# Nanobody mutations against GXN74_03930

The target is the putative regulatory protein GXN74_03930 from Eubacteriales.

Target sequence: MKNQFVNIGFGSFVATDKIVSIVKPEAAPIKRMVQHAKETQMLVDATAGRRTRAVLVMNDGHVVISGIQVETIINRFEDKNKE

Starting nanobody, numbered sequentially along the chain: EVQLVESGGGVVQPGGSLRLSCAASGFTISDAIMYWYRQAAGIERELIASIFNDGITAYVDSVKGRFTISRDNSENTMYLQMNSLRAEDTGLYYCTAIRFYWDRRGDLPDEYWGQGTLVTVSS

All structures and binding effects here are computed predictions, not laboratory measurements.

## Phe100 to Tyr

Problem: Phe100, in the binder's CDR3 loop, nestles among target Val20, Ser21, Val23, Ile30, Met33 and Val57. What does adding a hydroxyl do?

Solution: The variant ranks lower than the start, with no reliable pose. This largely hydrophobic pocket probably resists burying a polar group.

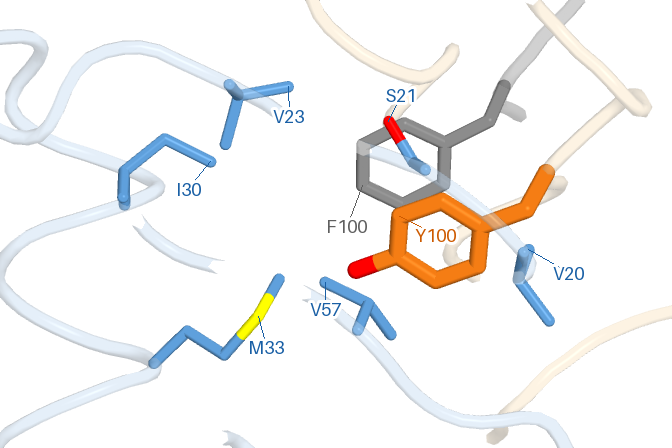
Phe100 (gray) to Tyr (orange), with target Val20, Ser21, Val23, Ile30, Met33 and Val57 in blue. Throughout, dashed lines are the polar contacts of just the one model drawn; the description keeps to bonds found in a majority of the models.

## Ser50 to Phe

Problem: Ser50 in CDR2 hydrogen-bonds to target His36. How does an aromatic ring compare?

Solution: It is expected to hurt. The pose is uncertain, but phenylalanine cannot make serine's hydrogen bond and may crowd the site.

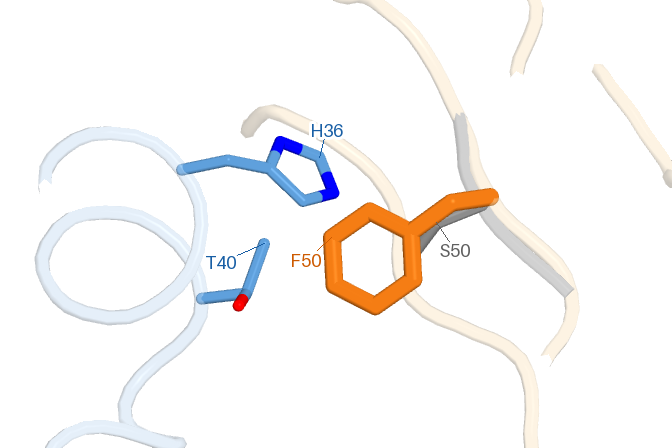
Ser50 to Phe, overlaid on the earlier pose, with target His36 and Thr40.

## Gly106 to Ala

Problem: Gly106 in CDR3 grazes target Ile22, Val70 and Ile74. Does an added methyl matter?

Solution: The ranking hardly moves. Alanine finds no lasting contact, so the methyl seems to add nothing.

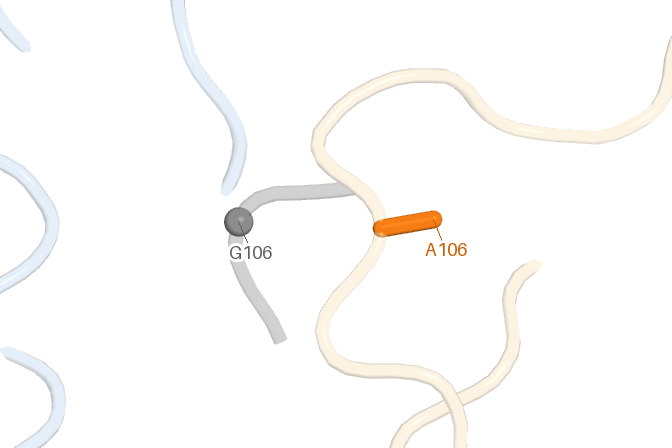
Gly106 to Ala, with the old binder overlaid on the new pose and no target residue close enough to draw.

## Glu111 to Met

Problem: Glu111 in CDR3 rests against target Pro29 and forms a salt bridge with target Arg32. What happens without its charge?

Solution: Methionine ranks lower and yields no dependable pose. Losing the salt bridge is a likely cause.

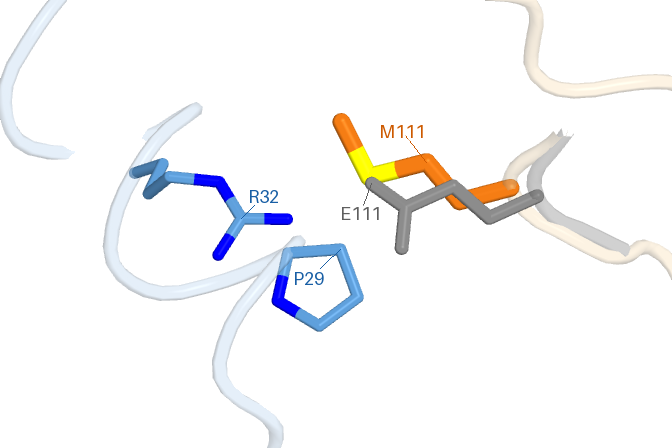
Glu111 to Met, overlaid on the earlier pose, with target Pro29 and Arg32.

## Trp102 to Phe

Problem: Trp102 in CDR3 lies against target Ile19 and Phe77. How does a smaller ring fare?

Solution: It ranks about the same. Phenylalanine only brushes target Val20, and binder Arg105 loses its salt bridge to target Glu78, suggesting that neither tryptophan's packing nor that bridge is essential.

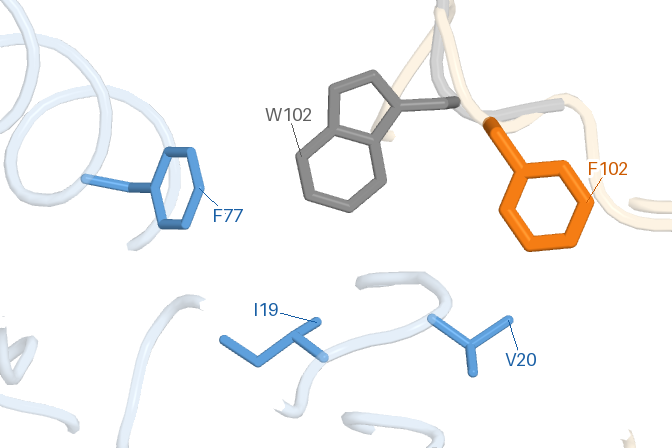
Trp102 to Phe, with target Ile19, Val20 and Phe77.

## Phe52 to Met

Problem: Phe52 in CDR2 covers target Gly61. What if a flexible chain replaces the ring?

Solution: The result is about level, and the start remains the current lead. Methionine covers the same glycine, so nonpolar bulk may suffice.

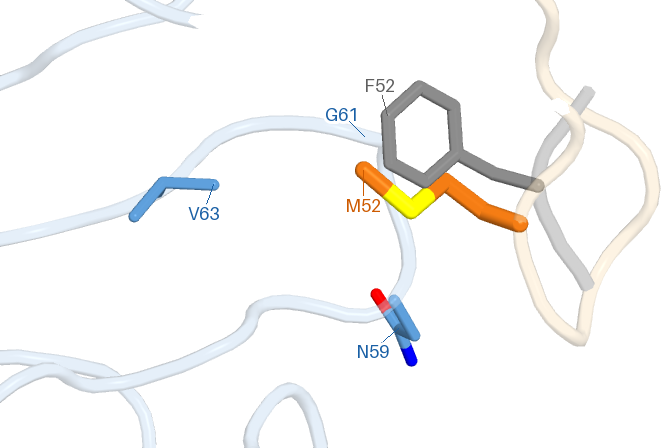
Phe52 to Met, with target Asn59, Gly61 and Val63.

## Asn53 to His

Problem: Asn53 in CDR2 skims target Val20 and Asn59. What does an imidazole ring change?

Solution: This variant ranks far higher and becomes the current lead. Histidine packs against both residues, its flat, partly polar ring plausibly suiting that mixed surface. Binder Phe52 also gains contact with target Met42 and Asp60, while binder Tyr37 lets go of target Arg32.

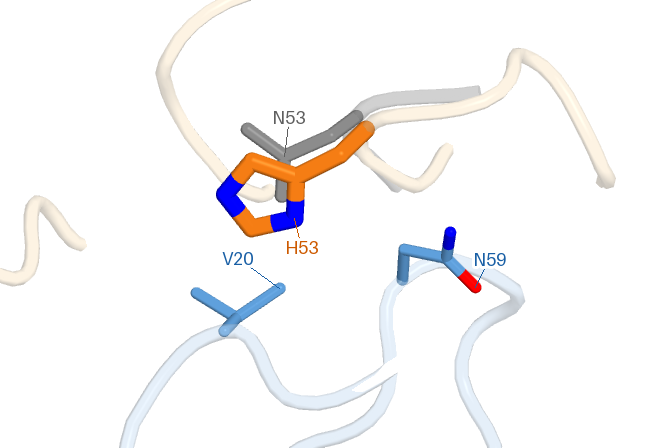
Asn53 to His, with target Val20 and Asn59.

## Asp103 to Arg

Problem: Asp103 in CDR3 has no persistent target contact. What follows from reversing its charge?

Solution: The mutation is expected to hurt badly, and no trustworthy pose emerges. The contacts do not explain this, though aspartate might stabilize the loop beside binder Arg104 and Arg105.

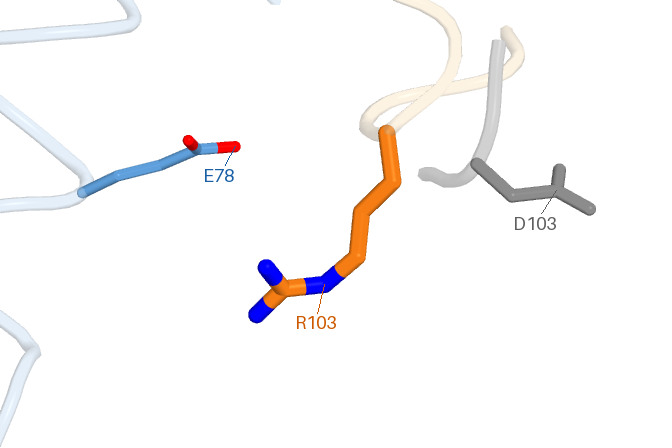
Asp103 to Arg, with target Glu78.

## Asp54 to Glu

Problem: Asp54 in CDR2 touches target Asn59 and Asp60, sharing a backbone hydrogen bond with the former. How does a longer acid compare?

Solution: It roughly ties with the current lead. Glutamate keeps the backbone bond and adds a hydrogen bond to target Asn59, but leaves target Asp60. Gains and losses, here and elsewhere, may cancel.

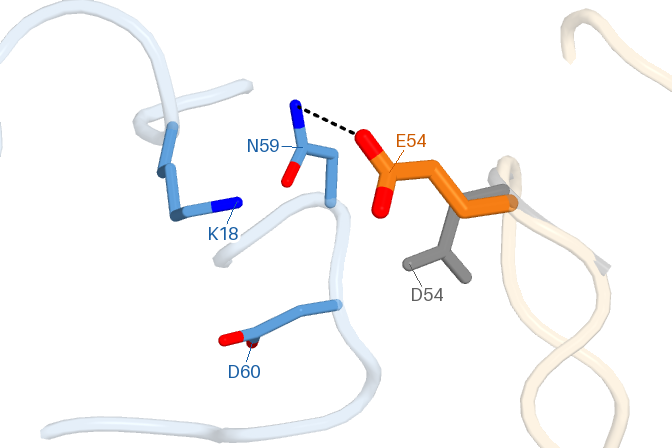
Asp54 to Glu, with target Lys18, Asn59 and Asp60.

## Gly106 to Val

Problem: In the current lead, Gly106 shares a backbone hydrogen bond with target Ile22. What does a branched side chain do?

Solution: Valine ranks lower. The bond disappears, no stable contact replaces it, and CDR2 loses some packing. Since alanine is tolerated in the starting design, valine's extra bulk may be the difficulty.

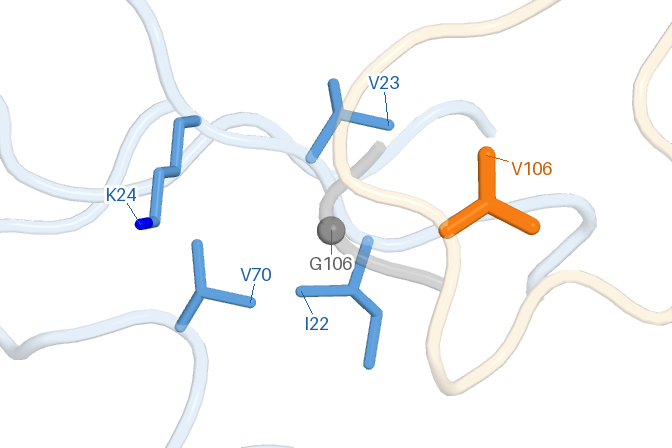
Gly106 to Val, with target Ile22, Val23, Lys24 and Val70.

## His53 to Thr

Problem: Binder His53 sits against target Val20 and Asn59. Where does a small, branched threonine rank?

Solution: Far lower. Like asparagine, it scarcely reaches either residue, supporting the idea that histidine's ring fills this space.

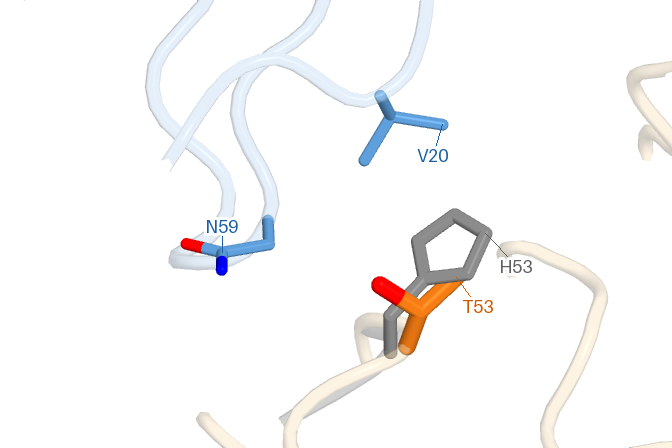
His53 to Thr, with target Val20 and Asn59.

## Tyr35 to Phe

Problem: Tyr35 in CDR1 lightly touches target Met33 and His36. Does its hydroxyl matter?

Solution: Removing it leaves the ranking essentially unchanged. Contacts shift elsewhere, but phenylalanine touches the same pair lightly, so the hydroxyl appears dispensable.

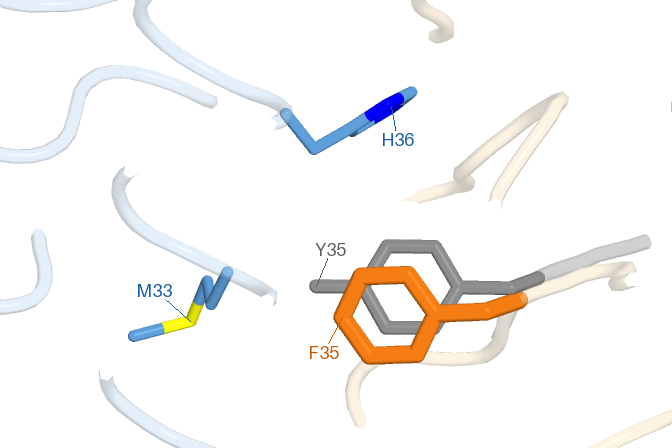
Tyr35 to Phe, with target Met33 and His36.

## Pro109 to Phe

Problem: Pro109 in CDR3 leans on target Ile30. What comes of trading its rigid ring for an aromatic one?

Solution: The mutation is expected to help, and it joins His53 in the current lead. Phenylalanine spans target Ala27, Pro29 and Ile30, probably burying more nonpolar surface where a helix begins. Among other shifts, binder Tyr37 regains target Arg32, while binder Phe52 loses target Met42 and Asp60.

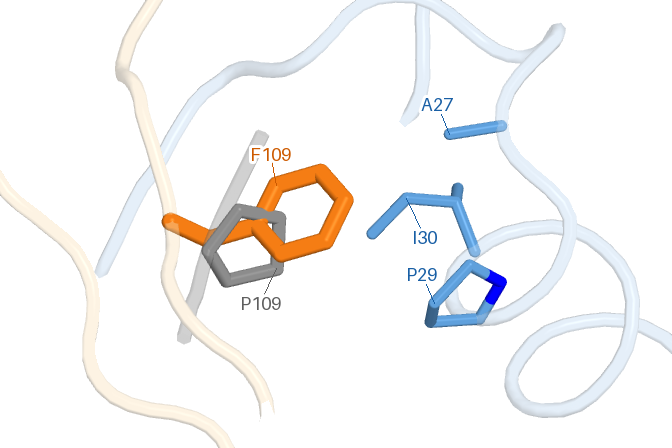
Pro109 to Phe, with target Ala27, Pro29 and Ile30.

## Ser50 to Arg

Problem: Binder Ser50 now both packs against and hydrogen-bonds to target His36. How does a long, positive side chain fare?

Solution: It ranks lower. Arginine touches target His36 and Thr40, but its hydrogen bond goes to the threonine. Together with the phenylalanine variant, this suggests a preference for a small residue that bonds to the histidine.

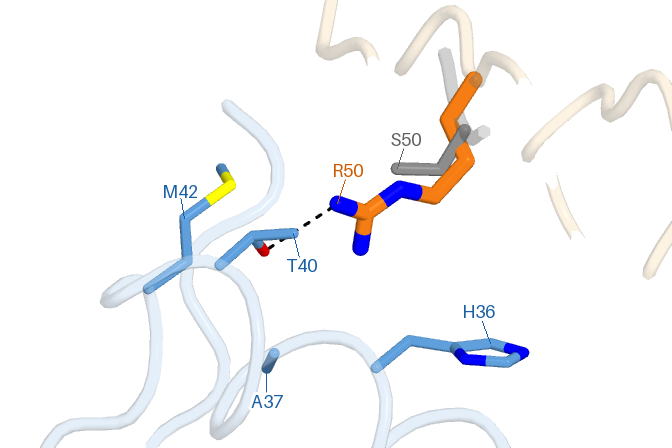
Ser50 to Arg, with target His36, Ala37, Thr40 and Met42.

## Arg104 to Lys

Problem: Arg104 in CDR3 forms a salt bridge with target Glu78. Does the type of positive group matter?

Solution: The variant is about level with the current lead. Lysine makes only glancing contact with target Ile74 and Glu78, so the bridge probably contributes little.

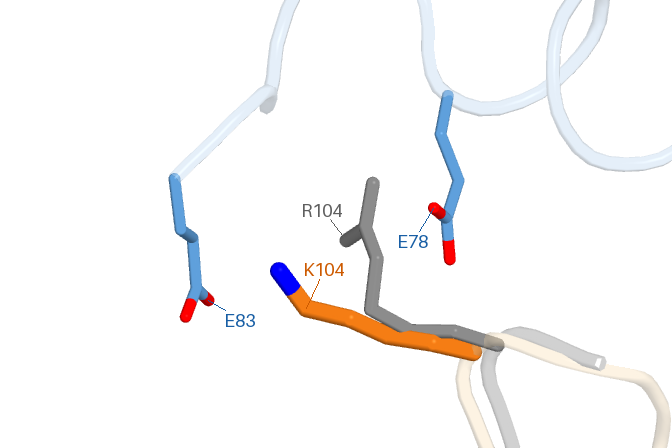
Arg104 to Lys, with target Glu78 and Glu83.

## Asp107 to Asn

Problem: Asp107 in CDR3 just brushes target Ile22 and Val23. What does a neutral amide change?

Solution: In rank, very little. Asparagine packs against target Ser21 and hydrogen-bonds to it, perhaps merely replacing bonds to water.

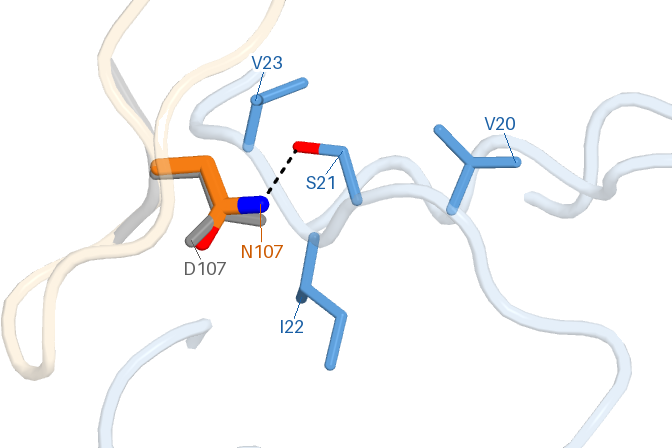
Asp107 to Asn, with target Val20, Ser21, Ile22 and Val23.

## Ile56 to Asn

Problem: Ile56 in CDR2 contacts target Asp60 and Gly61. What happens when this position turns polar?

Solution: The variant ranks higher, so Asn56 enters the current lead. It hydrogen-bonds to the backbone of target Asp60, suggesting that an amide suits this polar loop. Binder His53 adds a backbone bond to target Asn59, and binder Phe52 trades target Val63 for Met42 and Asp60.

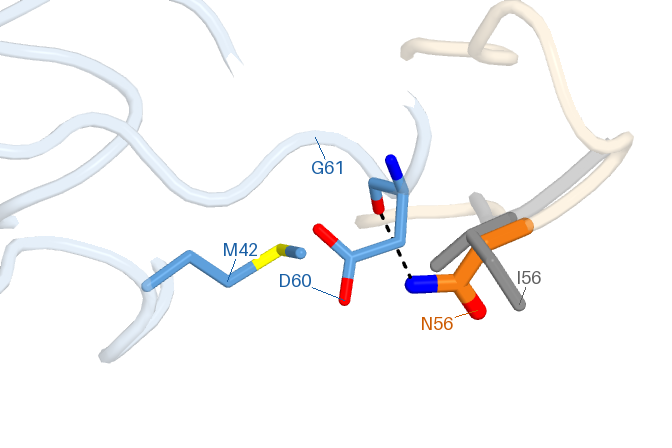
Ile56 to Asn, with target Met42, Asp60 and Gly61.

## Tyr101 to Phe

Problem: Tyr101 in CDR3 grazes target Ser21. What does removing its hydroxyl do?

Solution: It is expected neither to help nor to hurt. Phenylalanine holds no consistent contact, so the original touch seems unimportant.

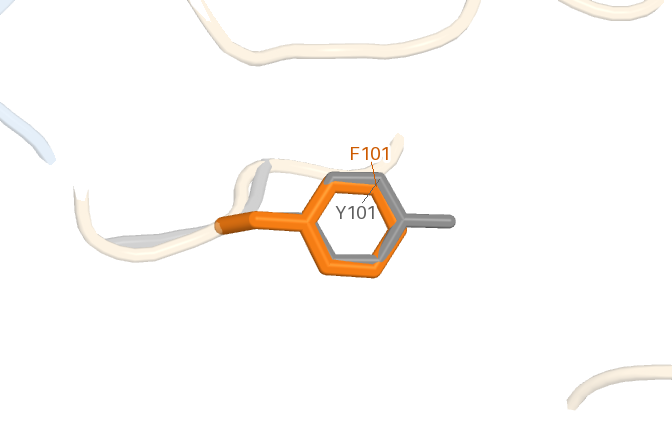
Tyr101 to Phe, with no target residue close enough to draw.

## Asp54 to Asn

Problem: Binder Asp54 still touches target Asn59 and Asp60 and bonds to the former's backbone. How does neutralizing it play out?

Solution: The ranking holds steady. Asparagine preserves those contacts, though binder Asp107 loses its packing against target Lys24. As with glutamate, the backbone bond survives and may matter more than the side chain.

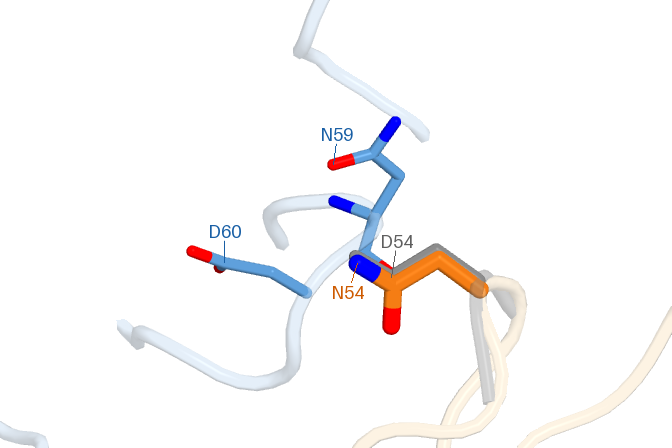
Asp54 to Asn, with target Asn59 and Asp60.

## Asn53 to His, Ile56 to Asn and Pro109 to Phe together

The best design carries these three mutations and ranks far higher than the start, with a confidently predicted interface.

Final sequence: EVQLVESGGGVVQPGGSLRLSCAASGFTISDAIMYWYRQAAGIERELIASIFHDGNTAYVDSVKGRFTISRDNSENTMYLQMNSLRAEDTGLYYCTAIRFYWDRRGDLFDEYWGQGTLVTVSS

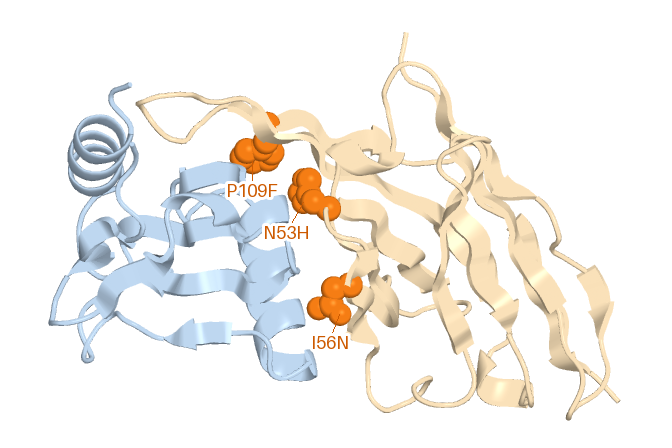
The final complex, with the target pale blue, the binder pale orange, and the His53, Asn56 and Phe109 side chains as orange spheres.

In CDR3, the predictions favor nonpolar rings: Phe100 in the pocket around target Val23 and Met33, and Phe109 across target Ala27, Pro29 and Ile30. They also favor an acid at binder position 111, opposite target Arg32.

In CDR2, they favor a small hydrogen-bonding residue at 50 for target His36, histidine at 53 against target Val20 and Asn59, and an amide at 56 for the backbone of target Asp60. Binder positions 35, 52, 54, 101, 102, 104 and 107 tolerate the conservative mutations tried.

For predicted binding, the things to avoid in the binder are a hydroxyl on the ring at 100, bulk at 50, valine at 106, small residues at 53, arginine at 103 and loss of the charge at 111.